Client: What surface of the HICA protein does this nanobody cover?

Consultant: A patch made of an acidic loop, a stretch of strand and charged helical segments. The structures and outcomes are all predictions, with no measured affinities behind them.

Client: Here is the target: MTVFKSRKVVSSLKRKGFVEEPRDHMTYTLCDEDGKLTTIWTKVSHNGQDINKYLIKQMSNQTRLSKEDFEDLINCPLSKEMYYKKLRDKGLL

And the starting nanobody: DVQLQESGGGLVQAGGSLRLSCAASGSIDDFSMLGWWRQAPGKEREFVARIFDTGNTKLADSVKGRFTISIDSAENTLALQMNRLKPEDTAVYYCFAVGSRKYWGQGTQVTVSS

This is the structural model for those sequences.
């Protein structure tokens, strides 16, 4: 059963092309392959709570990934390039 | 906070070459992507080139085969080598970087005379 530390999720998102914007939550918005902001975004609460399986599912939907692919995005097997390809294949980029 | 500073712009004859550099105040290794956009007078800013932290590059179709993007980790700089320049390449060139936030440089003018 997968639970992520919040800082691991944040660190991974930034390495995968998301930029951080502090709002009522910490918002992470994807830059496309040209460096242009997209409408694909997710959020992490300011309190640093662990990312449990419910939040993993929510964030996977927001990033347009299956739960398994989102876990791979965070754990590194799904690269930024592979993520962009999946989004292109879905017509989302 | 990170600051980006471009250099190497100037006036050059068509067919000539220029090398642009972008110096970062922070470590260039902290960015997931760096690149260049340009803006000609009266036109919208357009993509030129970018390089990922993995070394993967992309160039706009209009500059493929003529421009090369690279990172010099030792100098902590991003570079754009521009060969076989055309008057259509005349623009202000902006460095950008994507990390915690998205950062832009102030721009450097490139003018290609016919």
């Amino acid at each position: 059963m997968t639970v992520f530390k919040s800082r691991k999720v944040v660190s991974s998102l930034k390495r995968k092309g998301f930029v951080e914007e502090p709002r009522d939550h910490m918002t992470y918005t994807l830059c496309d392959e040209d460096g242009k902001l997209t409408t694909i975004w997710t959020k992490v609460s300011h309190n640093g709570q662990d990312i449990n399986k419910y939040l993993i599912k929510q964030m996977s939907n927001q990033t347009r990934l299956s739960k398994e692919d989102f876990e791979d995005l965070i754990n590194c097997p799904l690269s930024k390039e592979m993520y962009y390809k999946k989004l292109r294949d879905k017509g989302l980029l | 906070d990170v600051q980006l500073q471009e250099s190497g712009g100037g006036l050059v004859q068509a067919g000539g070459s220029l090398r642009l550099s972008c110096a970062a105040s922070g470590s260039i290794d902290d960015f997931s992507m760096l690149g260049w956009w340009r803006q000609a007078p009266g036109k919208e800013r357009e993509f030129v080139a970018r390089i990922f932290d993995t070394g993967n590059t992309k160039l706009a179709d209009s500059v493929k085969g003529r421009f090369t993007i690279s990172i010099d980790s030792a100098e902590n700089t991003l570079a754009l080598q521009m060969n076989r320049l055309k008057p259509e390449d005349t623009a202000v060139y902006y460095c950008f970087a994507v990390g915690s936030r998205k950062y832009w440089g102030q721009g450097t003018q490139v003018t290609v005379s016919s």

Numbering is sequential along each chain, with no antibody scheme. What happens with G99Y and S100G together in CDR3?

Consultant: Predicted affinity increases. G99 only grazes the target's F18 and V19, whereas Y99 lies against its K14 and R15. G100 keeps the backbone-to-backbone hydrogen bond with target E20. This mutant alone cannot apportion credit, and both mutations enter the parent sequence, the best design so far.

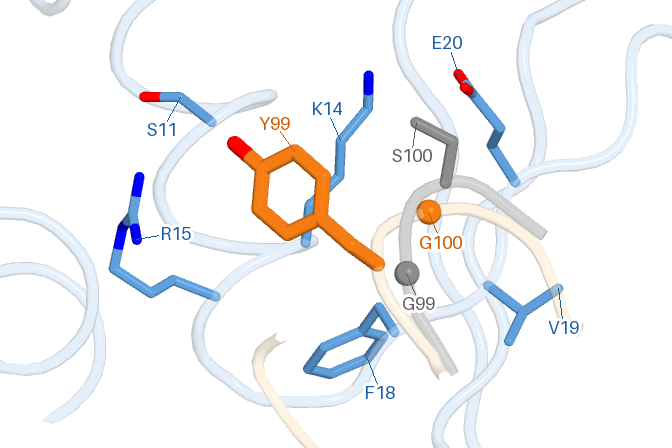
G99Y and S100G near target K14, R15 and E20, with old side chains gray, new ones orange and target residues blue. Only one of the repeated predictions is pictured each time, with dashes for its possible hydrogen bonds; the discussion ignores those that don't recur across predictions.

Client: What about F52G in CDR2?

Consultant: The modelled interface deteriorates. F52 rests on the target's K80, E81 and Y84, while glycine merely brushes E81. New contacts elsewhere apparently cannot replace the ring, so F52 stays.

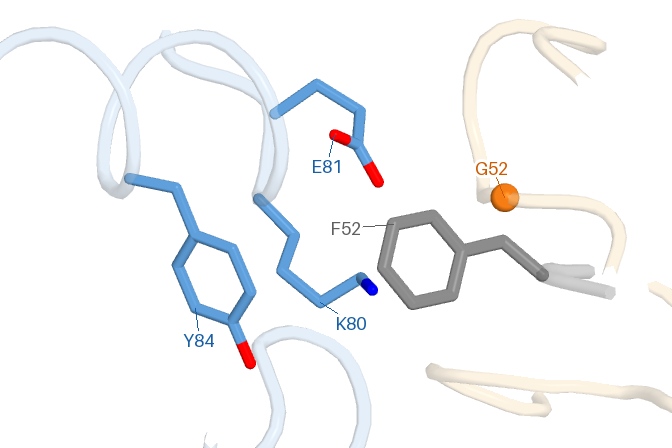
F52G with target K80, E81 and Y84.

Client: And D30S in CDR1?

Consultant: It outperforms the parent sequence in silico and is kept. D30 hardly reaches target R15, but now the backbones of binder S30 and F31 both hydrogen-bond to it. Serine may let the loop settle closer.

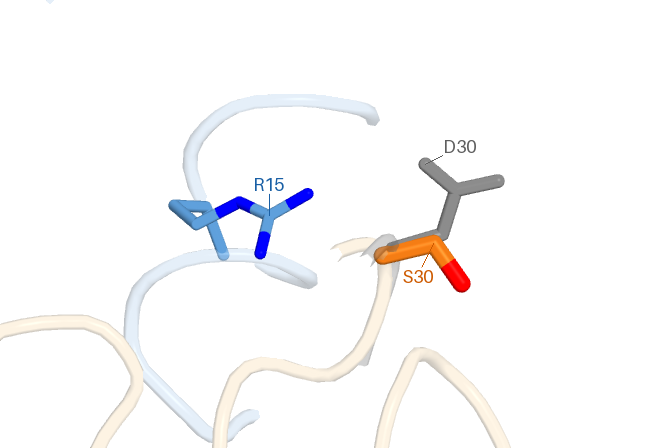
D30S with target R15.

Client: What does N56S do in CDR2?

Consultant: Predicted affinity is essentially unchanged. Either side chain sits against target E81, suggesting the amide adds little. The parent sequence retains N56.

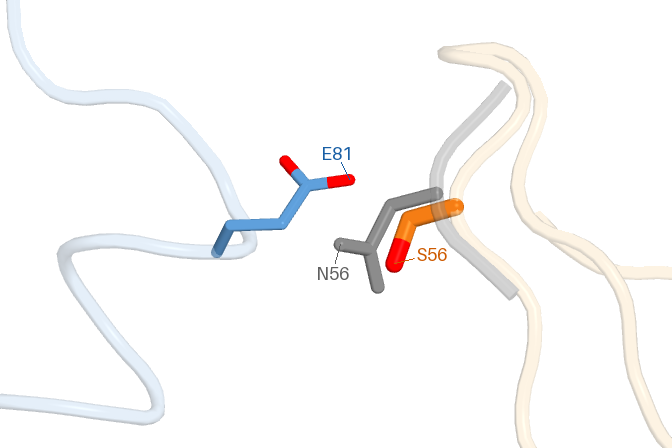
N56S with target E81.

Client: And nearby T54S?

Consultant: The modelled interface improves, so S54 is carried forward. Serine keeps the hydrogen bond to target E81 but loses threonine's packing there, and binder R50 loses its salt bridge to target E33. These contacts do not explain the gain.

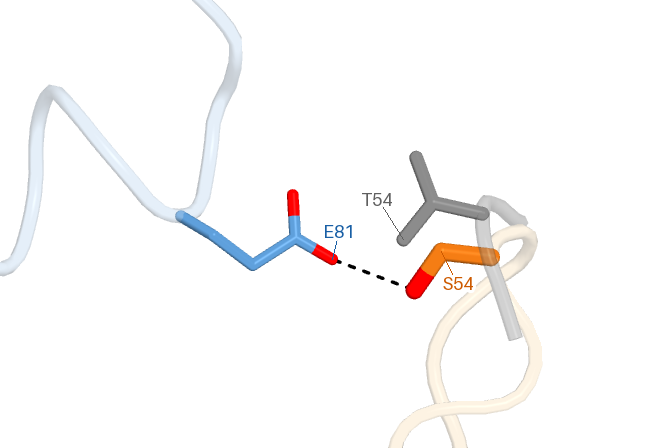
T54S with target E81.

Client: What if G100S restores the original serine?

Consultant: Predicted affinity decreases sharply, and G100 stays. Serine keeps the backbone bond to target E20, adds another hydrogen bond to it and touches target K14, while binder K102 loses contact with target C31. A side chain here may strain the loop, outweighing its extra contacts.

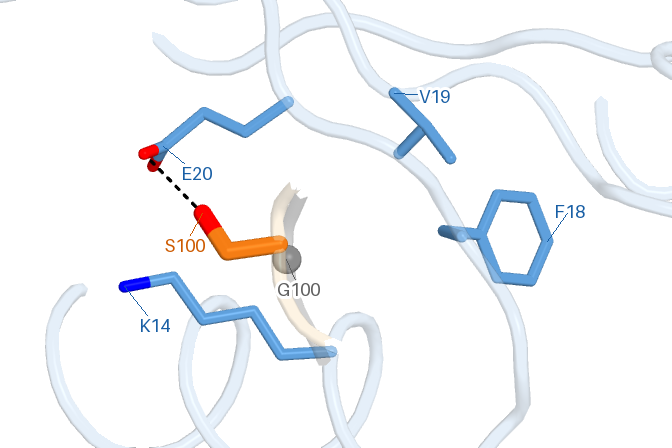
G100S with target K14, F18, V19 and E20.

Client: How does V98F fare in CDR3?

Consultant: It underperforms badly in silico. V98 lightly touches the target's V19 and C31, and phenylalanine yields no reliable pose. The ring may be too bulky, so valine remains.

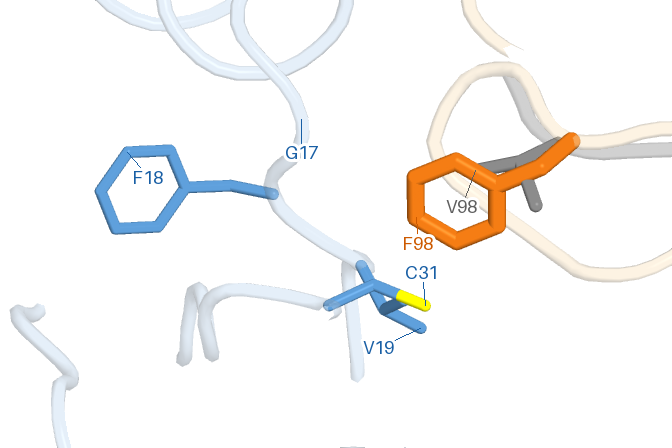
V98F with target G17, F18, V19 and C31.

Client: What about F52A with G100R?

Consultant: Predicted affinity falls steeply, and neither is kept. In the parent sequence, F52 covers the target's E33, K80, E81 and Y84, and G100 bonds to E20. The mutant cannot be placed with confidence, and either mutation could be responsible.

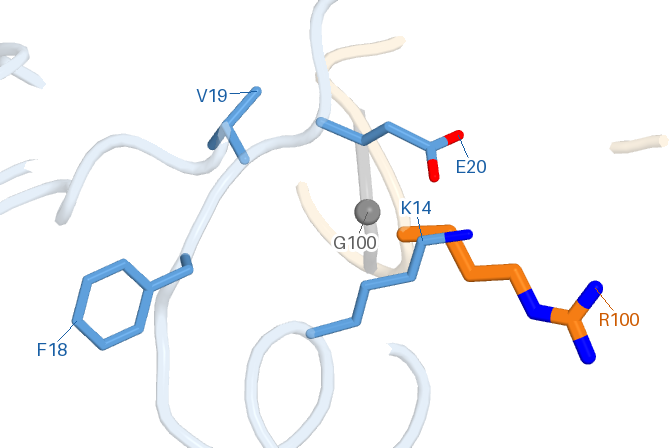
G100R with target K14, F18, V19 and E20.

Client: And R50H in CDR2?

Consultant: The modelled interface deteriorates severely, so R50 stays. Arginine hydrogen-bonds to the backbone of target E33, while histidine gives no trustworthy pose. Being shorter and mostly neutral, it probably suits the acidic loop less well.

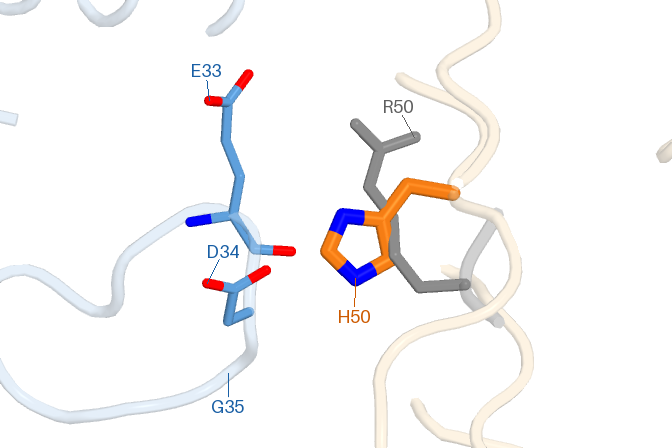
R50H with target E33, D34 and G35.

Client: What happens with F52M?

Consultant: This mutant falls far below the parent sequence in silico and is dropped. Methionine still meets the target's E33, K80 and Y84 but misses E81, and binder W37 loses its hydrogen bond to target D34. The flat ring seems to matter, though the contacts do not explain why methionine suffers a larger drop than glycine did.

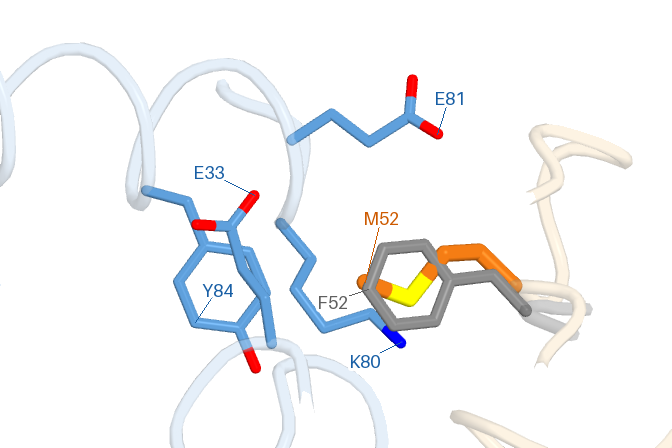
F52M with target E33, K80, E81 and Y84.

Client: And D53N next door?

Consultant: Predicted affinity decreases. D53 forms a salt bridge with target K80, whereas neutral asparagine makes no lasting contact, and binder W37 lets go of target D34. The similar shapes point to charge as the cause. D53 stays.

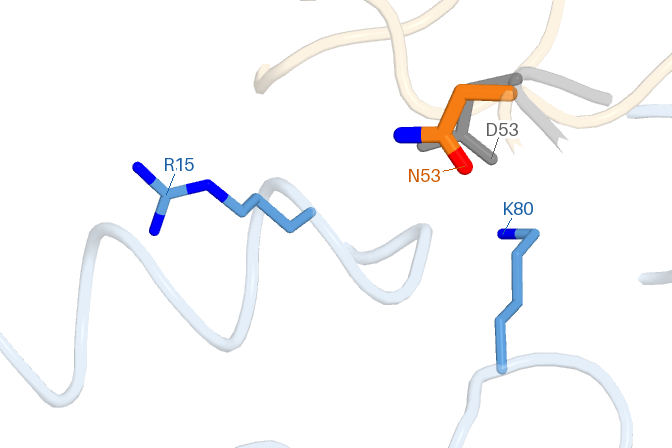
D53N with target R15 and K80.

Client: What does G100N do?

Consultant: The modelled interface deteriorates greatly, so glycine remains. Asparagine keeps the backbone bond and presses on the target's K14 and E20, but binder K102 again leaves target C31. As with serine, the loop may need glycine's small size or backbone freedom.

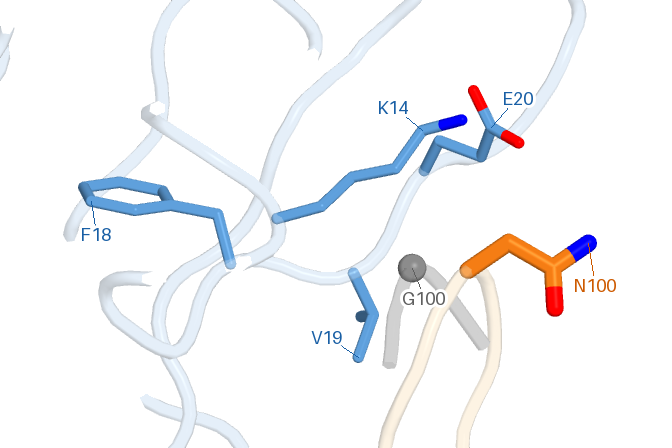
G100N with target K14, F18, V19 and E20.

Client: How about Y99F?

Consultant: It performs on a par with the parent sequence in silico. Both rings lie against the target's K14 and R15, so the hydroxyl looks dispensable. Y99 is retained.

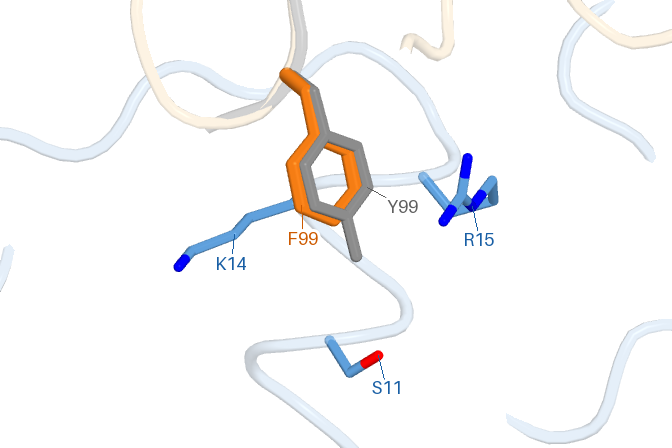
Y99F with target S11, K14 and R15.

Client: And K58H in CDR2?

Consultant: There is a large decrease in predicted affinity. K58 makes a salt bridge with target D34, and the histidine mutant has no dependable pose. Lysine's reach and charge are probably needed, and it stays.

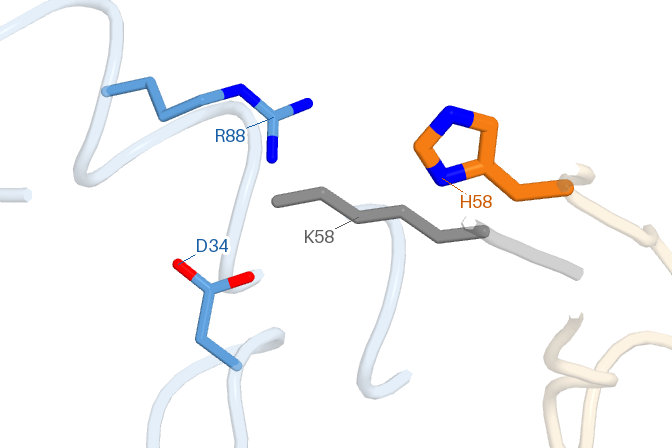
K58H with target D34 and R88.

Client: What about Y99G?

Consultant: It underperforms in silico and is set aside. Glycine gives up the packing on the target's K14 and R15 and finds no stable replacement. Aromatic rings suit those long, positive side chains, and with the G100S result this suggests both original CDR3 mutations contribute.

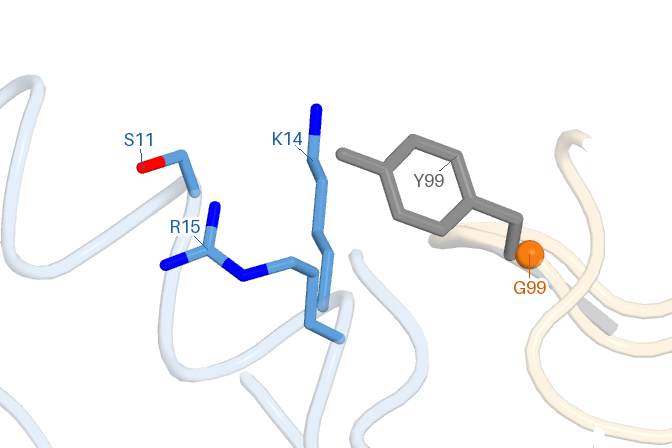
Y99G with target S11, K14 and R15.

Client: What does S32V do in CDR1?

Consultant: Predicted affinity increases, and V32 joins the parent sequence. S32 touches target R15 and has hydrogen bonds to it and to target K80. Valine gives up those bonds but nestles against both residues, probably favoring their hydrocarbon stems. Binder V98 also regains its packing on target C31.

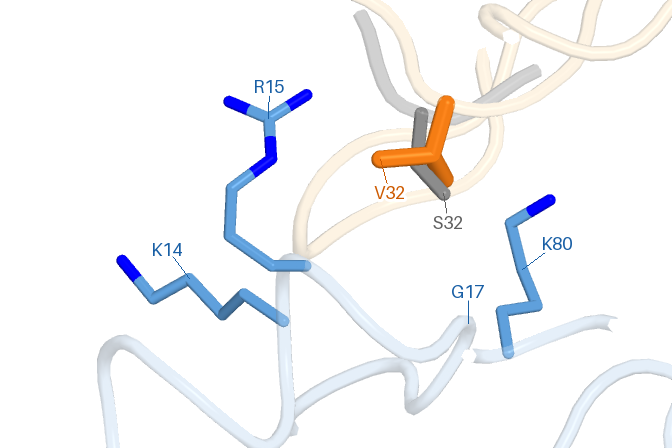
S32V with target K14, R15, G17 and K80.

Client: And S54R?

Consultant: The modelled interface deteriorates markedly, so S54 stays. The hydrogen bond to target E81 disappears, and arginine finds no steady partner despite its opposite charge. Binder D53 comes close to the like-charged E81, while binder W37 and F47 lose target D34. The long side chain may shift the whole pose.

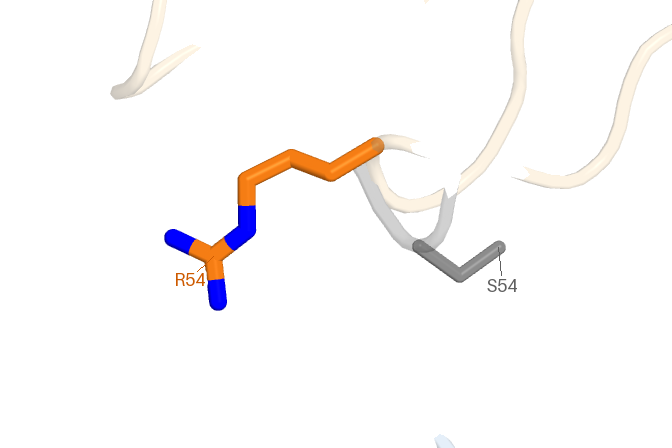
S54R, with the old binder laid onto the new pose and no target residue close enough to draw.

Client: Which design is best overall?

Consultant: The one carrying D30S, S32V, T54S, G99Y and S100G. It far outperforms the starting nanobody in silico, with a confidently modelled interface.

Its sequence is: DVQLQESGGGLVQAGGSLRLSCAASGSIDSFVMLGWWRQAPGKEREFVARIFDSGNTKLADSVKGRFTISIDSAENTLALQMNRLKPEDTAVYYCFAVYGRKYWGQGTQVTVSS

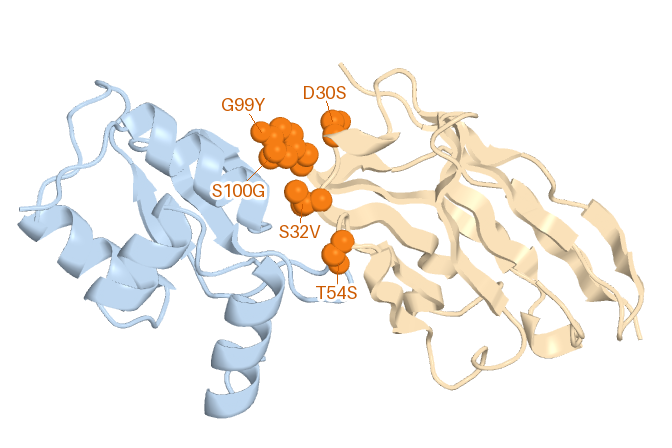
The whole final complex, with the target pale blue, the binder pale orange and side chains that differ from the start as orange spheres.

Client: So what does this target want from a binder?

Consultant: At the target's E33 to G35 loop, the predictions favor long, positive side chains at binder positions 50 and 58. Framework W37 and F47, along with M33, F96 and K102, also contact that loop, though their importance is untested.

Against the target's K80, E81 and Y84, they favor phenylalanine at binder position 52, a negative charge at 53 and a small hydrogen-bonding serine at 54. Around target K14 and R15, they favor serine at 30, hydrophobic valine at 32 and an aromatic ring at 99, with glycine at 100 pairing its backbone with target E20.

They disfavor histidine at 50 or 58, losing the ring at 52 or 99, neutralizing 53, bulk at 54 or 98, and adding a side chain at 100, even one that makes more contacts.